The target was a MoaD/ThiS family protein from Thermoprotei.

Target sequence: MARVRVRFYGRLVDIVGEREMELDGVEKLSDVYEKLKEKLGKKARLIFEETGEPRTGIIVVINGEAASFRGGKEAKLSHGDSITLDSIDVIQVEGGG

Starting minibinder sequence: SWEERFVKRFIKRLNKLYRQGLISDEEYKELLAAGGAFRIFAREPPDDKKTRKRLEKFLKEVEKLQAKAKNRYVRKAAYFLIRAIRRILYELQ

This is the structural model for those sequences.
Amino acid sequence: MARVRVRFYGRLVDIVGEREMELDGVEKLSDVYEKLKEKLGKKARLIFEETGEPRTGIIVVINGEAASFRGGKEAKLSHGDSITLDSIDVIQVEGGG
Amino acid sequence: SWEERFVKRFIKRLNKLYRQGLISDEEYKELLAAGGAFRIFAREPPDDKKTRKRLEKFLKEVEKLQAKAKNRYVRKAAYFLIRAIRRILYELQ
Repeated sequence: MARVRVRFYGRLVDIVGEREMELDGVEKLSDVYEKLKEKLGKKARLIFEETGEPRTGIIVVINGEAASFRGGKEAKLSHGDSITLDSIDVIQVEGGG
Repeated sequence: SWEERFVKRFIKRLNKLYRQGLISDEEYKELLAAGGAFRIFAREPPDDKKTRKRLEKFLKEVEKLQAKAKNRYVRKAAYFLIRAIRRILYELQ
């Protein structure tokens, strides 16, 4: 069980309503996602896919490392870890061409 | 800053490649994640020895991504990101 800091940038600050928060009782990144989903209620779909993964354009970094390099949602967390979420404006793709 | 300008150009290039069908959904998402991580580094306050170690680790992960990529456009995008990370590392010394 770890205590971690979560920081938000861009549109995520408006969606979450905070620039930063602390979360207790997490062991892996998916636990952070679940706690965020609980706080967000219906707004969770603005950040997360139905599968529980972040939507395209949502960037998740653990201690400066892209979450995908550390096992994605299964990445193990340690006490004092810093998790950053950011939103990049992506072009809506309706057909590639 | 040069970092912000780089990220803007990097993302614009990825969007163009994706729109043209030159990179897959998975490749696009992977490169966006890498570019986004670089943007976060560029926005964090100037840092100490931990920032350098974090960037060295990030550099190795992007080099791994480049080495595994069979798509020349993915390798080229990774190449530019690697150069940008190395520039920051040089400036920290």

All structures and binding outcomes described here were computed, and none was measured.

## Mutant 1: E61V

E61V, in the binder's third helix, was computed to be favorable relative to the starting design. The glutamate had packed against target F69 while lying close to the like charge of target E65. Valine kept the packing and probably relieved the repulsion. Elsewhere, binder A34 came against target F69, and binder E44 gained a hydrogen bond to target T84. This mutant became the running best.

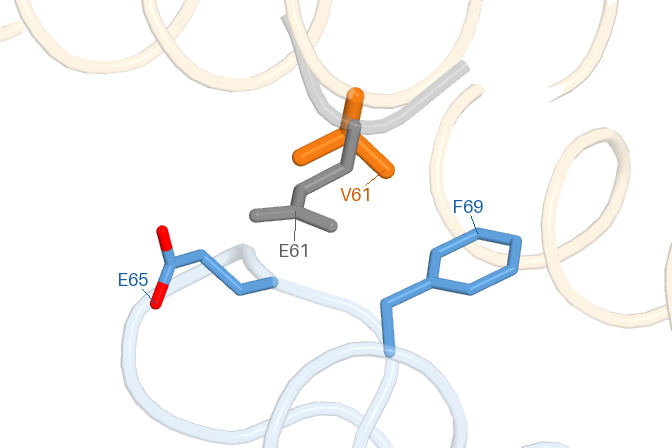
E61V beside target E65 and F69, with the old side chain in gray, the new one in orange and target residues in blue. Only one of the repeated predictions is pictured each time, with dashes for its possible hydrogen bonds; some don't hold up in repeat predictions, and the text doesn't count them.

## Mutant 2: I11L/P45Q

Predicted affinity was higher with I11L/P45Q, and both substitutions were carried forward. In the first helix, leucine packed against target I88 as isoleucine had, while loop position 45 made no lasting target contact as either proline or glutamine. Binder A33 also gained contact with target F69. A better-fitting leucine or a more flexible loop could have contributed, but the contacts did not single out either.

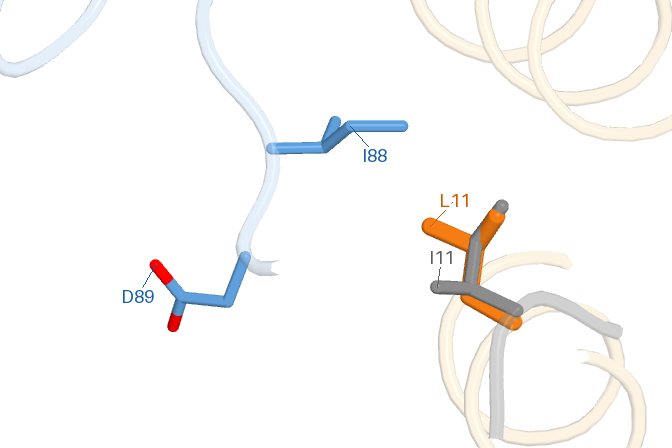
I11L with target I88 and D89.

## Mutant 3: L11P/K29L

L11P/K29L was expected to reduce affinity greatly, and the complex could not be modelled reliably. Binder L11 had rested on target I88. K29, in the second helix, had lain against target V93 and G97 and hydrogen-bonded to the G97 backbone. Proline tends to break helices and leucine has no side-chain hydrogen-bond donor, so either substitution could have been responsible. Neither was kept.

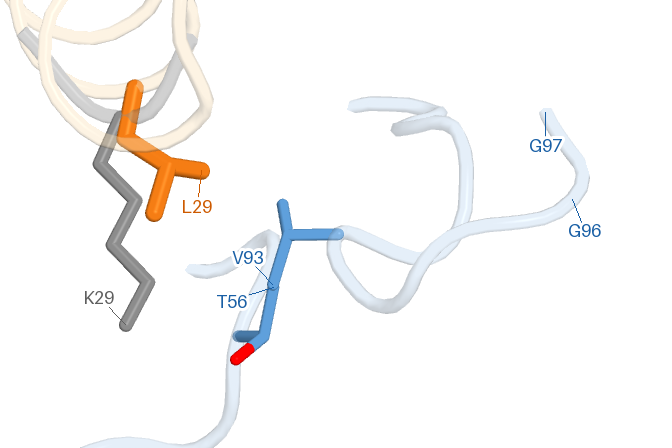
K29L with target T56, V93, G96 and G97.

## Mutant 4: E44F/K57A

The pair E44F/K57A was computed to be strongly unfavorable and was dropped. E44, at the end of the second helix, had formed a salt bridge with target R7, packed on target Y9 and hydrogen-bonded to target T84. Phenylalanine only grazed Y9. In the third helix, alanine gave up the packing and salt bridge between K57 and target E65.

Binder F41 reached target G64, but binder A33 and I40 lost touch with target F69 and I59, respectively. Losing charge pairing at separate sites was a plausible cause, though their shares could not be separated.

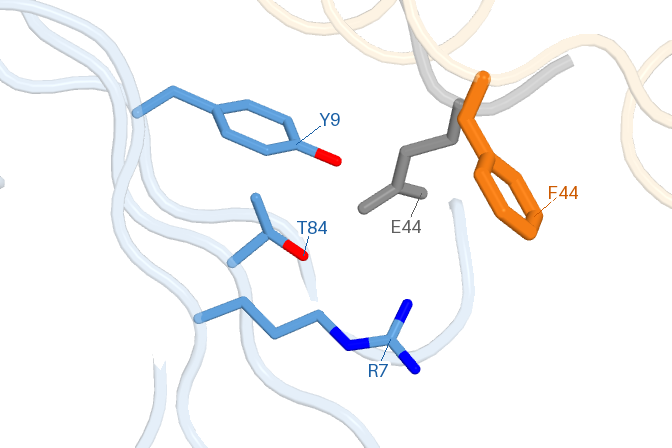
E44F with target R7, Y9 and T84.

## Mutant 5: K8A

K8A left predicted affinity essentially unchanged. Neither lysine nor alanine at this first-helix position made a persistent contact with the target, and alanine suits a helix well, so there was apparently little to gain or lose. The running best retained K8.

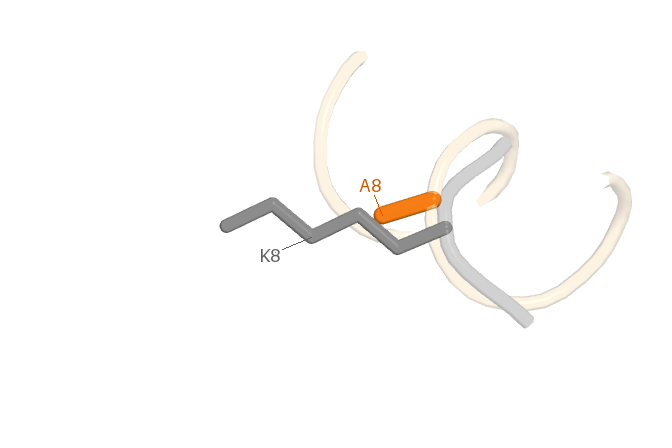
K8A, with no target residue near enough to be drawn.

## Mutant 6: E30K/E44L

Combining E30K and E44L in the second helix was expected to hurt badly, and no dependable binding pose emerged. The first substitution reversed the charge of a side chain that had packed on target F69. The second removed the carboxylate that engaged target R7 and T84. Leucine could not replace those polar interactions, which made it a suspect, but this mutant alone could not assign the cause. It was set aside.

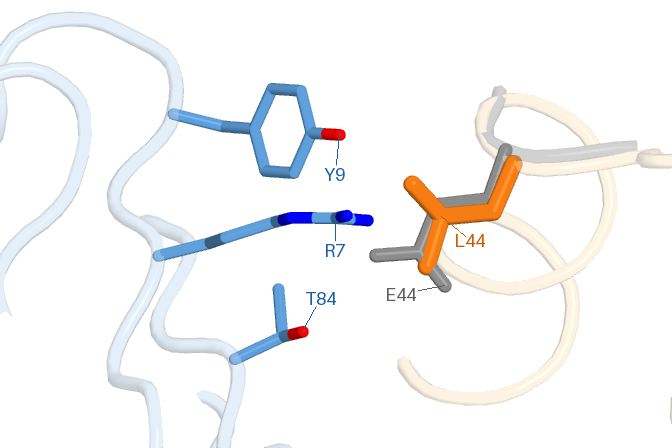
E44L with target R7, Y9 and T84.

## Mutant 7: R43E/E44S

With R43E/E44S, predicted affinity was far lower and the binder's placement was uncertain. These second-helix neighbors had formed complementary salt bridges, R43 with target D86 and E44 with target R7. Glutamate at 43 would have faced a like charge, and serine at 44 was short and neutral. The pair probably undid the charge matching along the target's strands, and it was not retained.

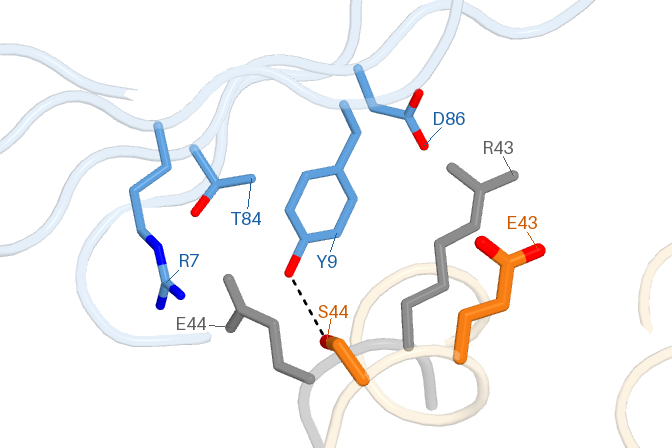
R43E and E44S with target R7, Y9, T84 and D86.

## Mutant 8: L11M/Y28R

L11M/Y28R was computed to be highly unfavorable, with no convincing model of the complex. Binder L11 had packed on target I88, while Y28, in the second helix, had hydrogen-bonded to the backbone of target I91 and leaned on target V93. Methionine preserved hydrophobicity, whereas arginine put a flexible, charged side chain beside a nonpolar stretch. Y28R was thus the more drastic change, although it was not tested alone. The running best stood.

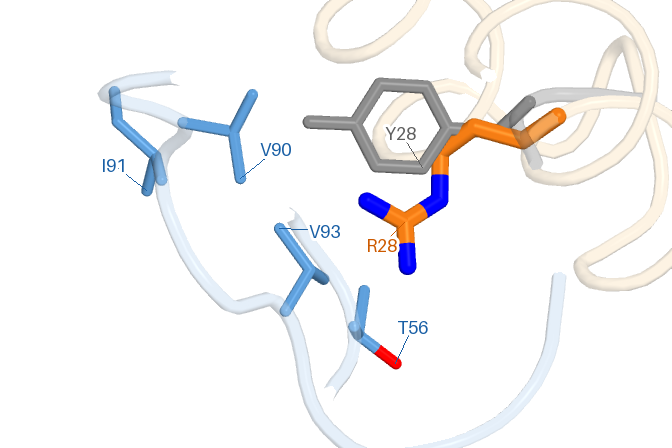
Y28R with target T56, V90, I91 and V93.

## Mutant 9: A34L/R43G

A large drop in affinity was predicted for A34L/R43G, which yielded no trustworthy pose and was discarded. Both positions lay in the second helix. Leucine added bulk where alanine had touched target F69. Glycine removed the salt bridge from R43 to target D86 and may also have loosened the helix, a reasonable though unproven explanation.

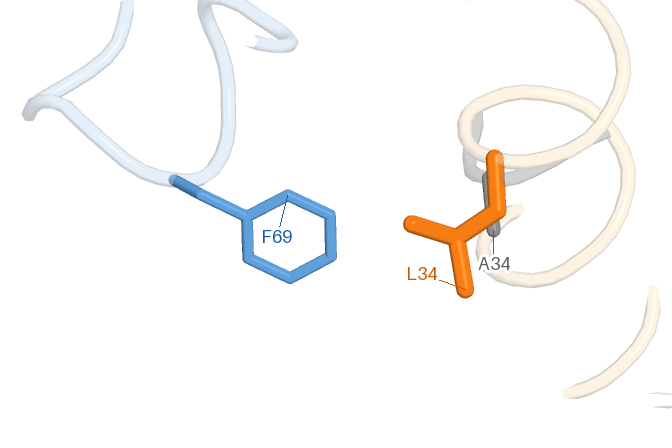
A34L with target F69.

## Mutant 10: E30K/A34L

Together, E30K and A34L were expected to enhance affinity, and this mutant became the running best. Both second-helix positions still packed on target F69, while the contacts of binder A33 with F69 and of binder I40 with target I59 were lost. Leucine offered the ring more nonpolar surface, and lysine's long aliphatic stem could also lie against it, but the credit belonged to the pair.

Each substitution had appeared earlier in a mutant with much lower predicted affinity. Their result here pointed to their former partners, E44L and R43G, as the likelier causes.

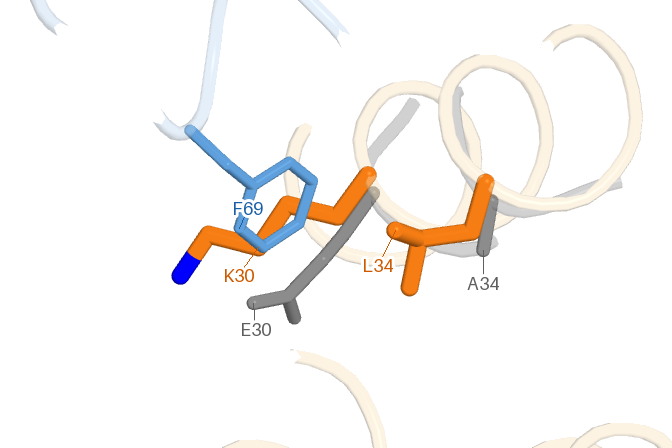
E30K and A34L with target F69.

## Mutant 11: E44L

On its own, E44L was expected to hurt severely, and the binder no longer had a well-defined pose. In the running best, E44 formed a salt bridge with target R7, hydrogen-bonded to target Y9 and T84, and packed on Y9. Leucine could supply packing but none of the polar interactions. This isolated substitution was strong evidence that the site favored a carboxylate, and E44 stayed.

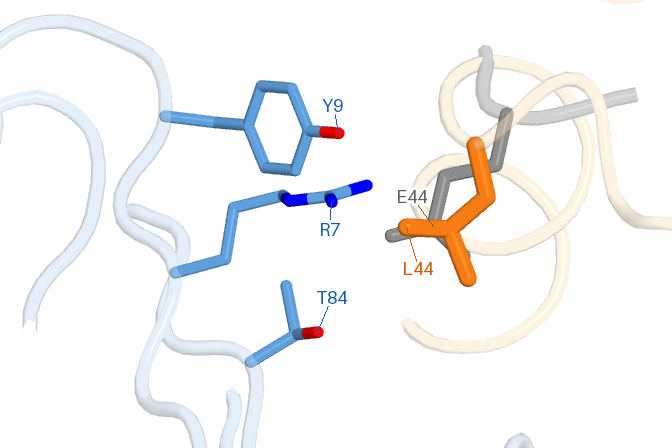
E44L with target R7, Y9 and T84.

## Mutant 12: K29Q/L34W

Predicted affinity fell sharply with K29Q/L34W, and the modelled complex was unreliable. Within the second helix, K29 had by then only brushed target T56, whereas L34 packed on target F69. Tryptophan may have been too large for a space that accommodated alanine and leucine, though an effect of removing the lysine's charge could not be excluded. Neither substitution was adopted.

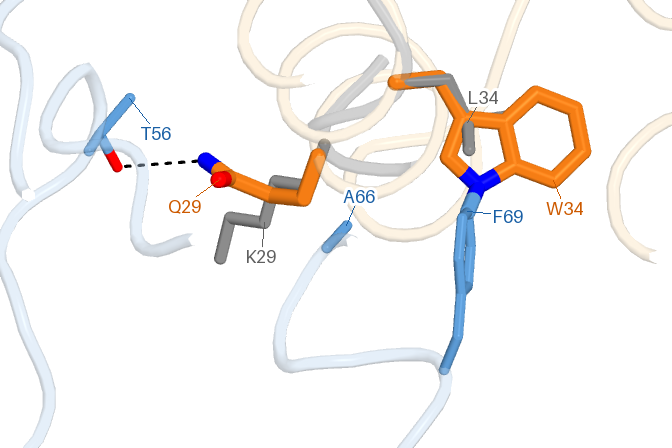
K29Q and L34W with target T56, A66 and F69.

## Mutant 13: L11V/V61Q

L11V/V61Q was expected to reduce affinity substantially and was not kept. Valine at 11 still touched target I88, and glutamine at 61 still packed on target F69 while adding a hydrogen bond to target E65. Binder I40 regained target I59, but binder N15, in the first helix, lost its hydrogen bond to the backbone of target D89. A shorter, less helix-friendly residue at 11 and a polar one at 61 may each have fitted less well, although the largely preserved contacts did not explain so large a loss.

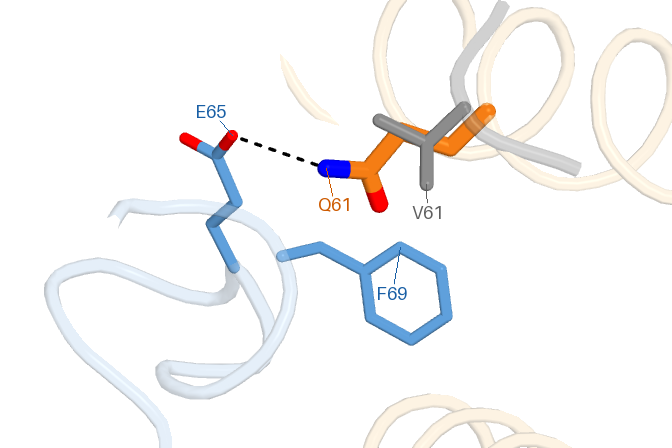
V61Q with target E65 and F69.

## Mutant 14: E44L/V61Q

The computed effect of E44L/V61Q was again very unfavorable, leaving the running best in place. Leucine at 44 made only glancing contact with target R7 and lost the glutamate's polar network. Glutamine at 61 stayed on target F69 and hydrogen-bonded to the backbone of target A66. Binder F41 and R43 picked up packing on target G64 and Y9, respectively, while binder N15 lost its bond to target D89. Given its effect alone, E44L could have accounted for the result.

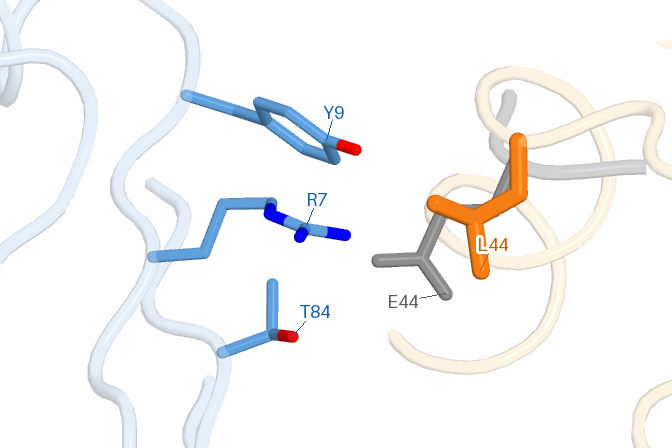
E44L with target R7, Y9 and T84.

## Mutant 15: K8A/V61Q

Predicted affinity was lower for K8A/V61Q, so it was passed over. Position 8 remained out of contact, and glutamine at 61 only skimmed target E65 and F69, where valine had packed on the ring. Because K8A had been neutral on an earlier background, V61Q was the probable cause. A compact nonpolar side chain seemed to suit this spot better than a longer polar one, even without a negative charge.

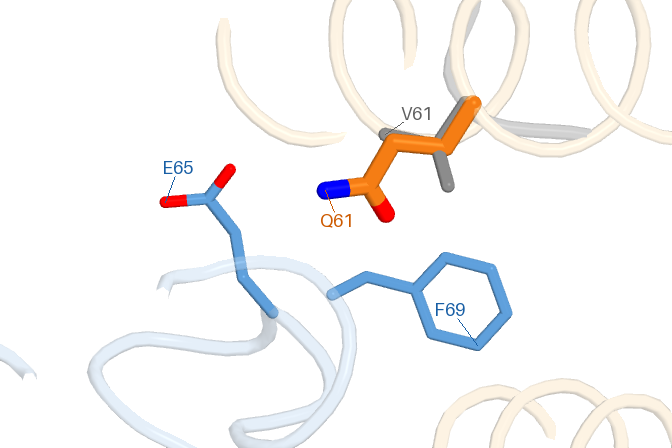
V61Q with target E65 and F69.

## Mutant 16: R39H/V61E

R39H/V61E was expected to hurt considerably and was not carried forward. R39, in the second helix, had formed a salt bridge with target D86 and a hydrogen bond to the backbone of target S87. Histidine, shorter and mostly uncharged, scarcely reached D86. Glutamate at 61 kept contact with target F69 but reversed the favorable first substitution, and binder N15 lost its bond to target D89. Both substitutions probably contributed.

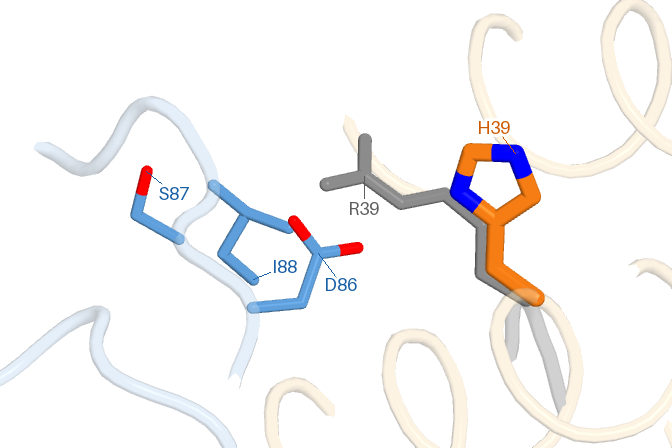
R39H with target D86, S87 and I88.

## Mutant 17: A33E

A33E, in the second helix, was computed to be unfavorable. Alanine had lightly touched target I59, A66, S68 and F69. Glutamate packed on A66 and hydrogen-bonded to the side chain and backbone of S68. Binder I40 regained target I59, but binder K30 came off target F69. The new hydrogen bonds may not have repaid the cost of partly burying a charge and disturbing the packing around the ring. A33 was retained.

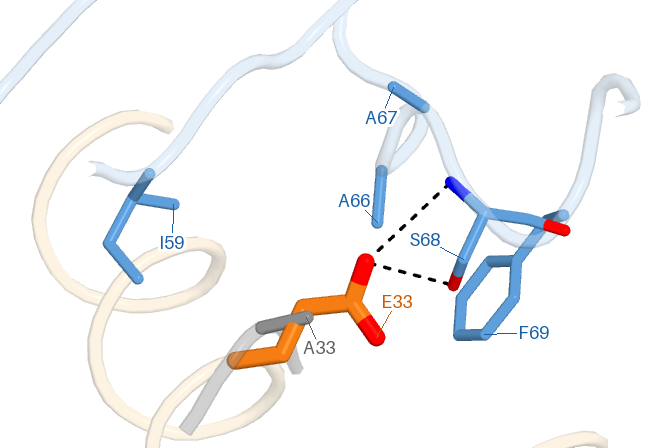
A33E with target I59, A66, A67, S68 and F69.

## Mutant 18: K29E/R39A

K29E/R39A gave a much lower predicted affinity and did not replace the running best. Position 29 remained in marginal contact with target T56, while alanine at 39 lost the arginine's interactions with target D86 and S87. Binder N15 and Y28 also lost contacts with target I91, as did binder L32 with target V90. New packing of binder I40 on target I59 and binder R43 on target Y9 did not compensate. R39 may have helped hold the adjoining target loop against the binder, but the charge reversal at 29 could also have mattered.

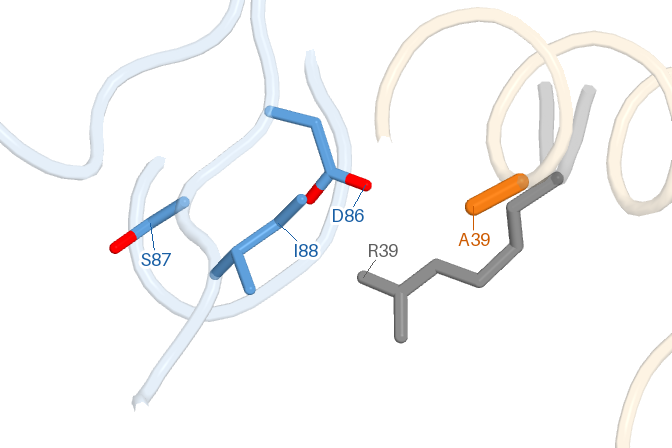
R39A with target D86, S87 and I88.

## Final design

The best design overall was mutant 10, carrying I11L/E30K/A34L/P45Q/E61V. Its predicted affinity was far higher than that of the starting design, and its interface was modelled with confidence.

Final sequence: SWEERFVKRFLKRLNKLYRQGLISDEEYKKLLALGGAFRIFAREQPDDKKTRKRLEKFLKVVEKLQAKAKNRYVRKAAYFLIRAIRRILYELQ

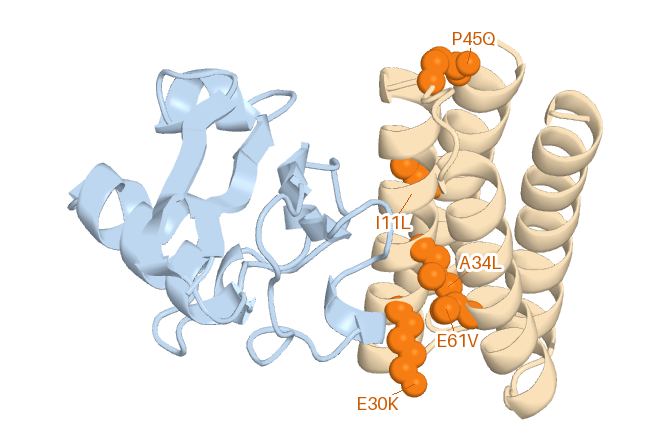
The final complex, with the target in pale blue, the binder in pale orange and the side chains that differ from the start as orange spheres.

## What the predictions favored

Along the target's strands, the predictions favored matched charges. The clearest case was a glutamate at binder position 44, facing target R7, Y9 and T84. Arginines at binder 39 and 43 paired with target D86, and every mutant that replaced either fared much worse, though always with a second substitution present. Between them, binder I40 supplied hydrophobic packing on target V61, T84 and D86.

Around target F69, the preference was for moderately sized nonpolar surfaces: valine at binder 61, leucine at 34 together with the lysine stem at 30, and a small alanine at 33. Nearby, binder K57 paired with target E65, and binder R54 hydrogen-bonded to the backbone of target N63.

The target loop from I88 to I91 was held by hydrophobic packing from binder L11, Y18 and L32, with backbone hydrogen bonds from binder N15 and Y28. Several of these positions were never varied, so their roles rested on modelled contacts alone.

The predictions argued against replacing the acid at binder 44, losing the arginines, or placing glutamate at 33 or glutamate or glutamine at 61. Proline at 11, arginine at 28 and tryptophan at 34 were also suspect, on evidence from double mutants only. Extra hydrogen bonds did not by themselves raise predicted affinity.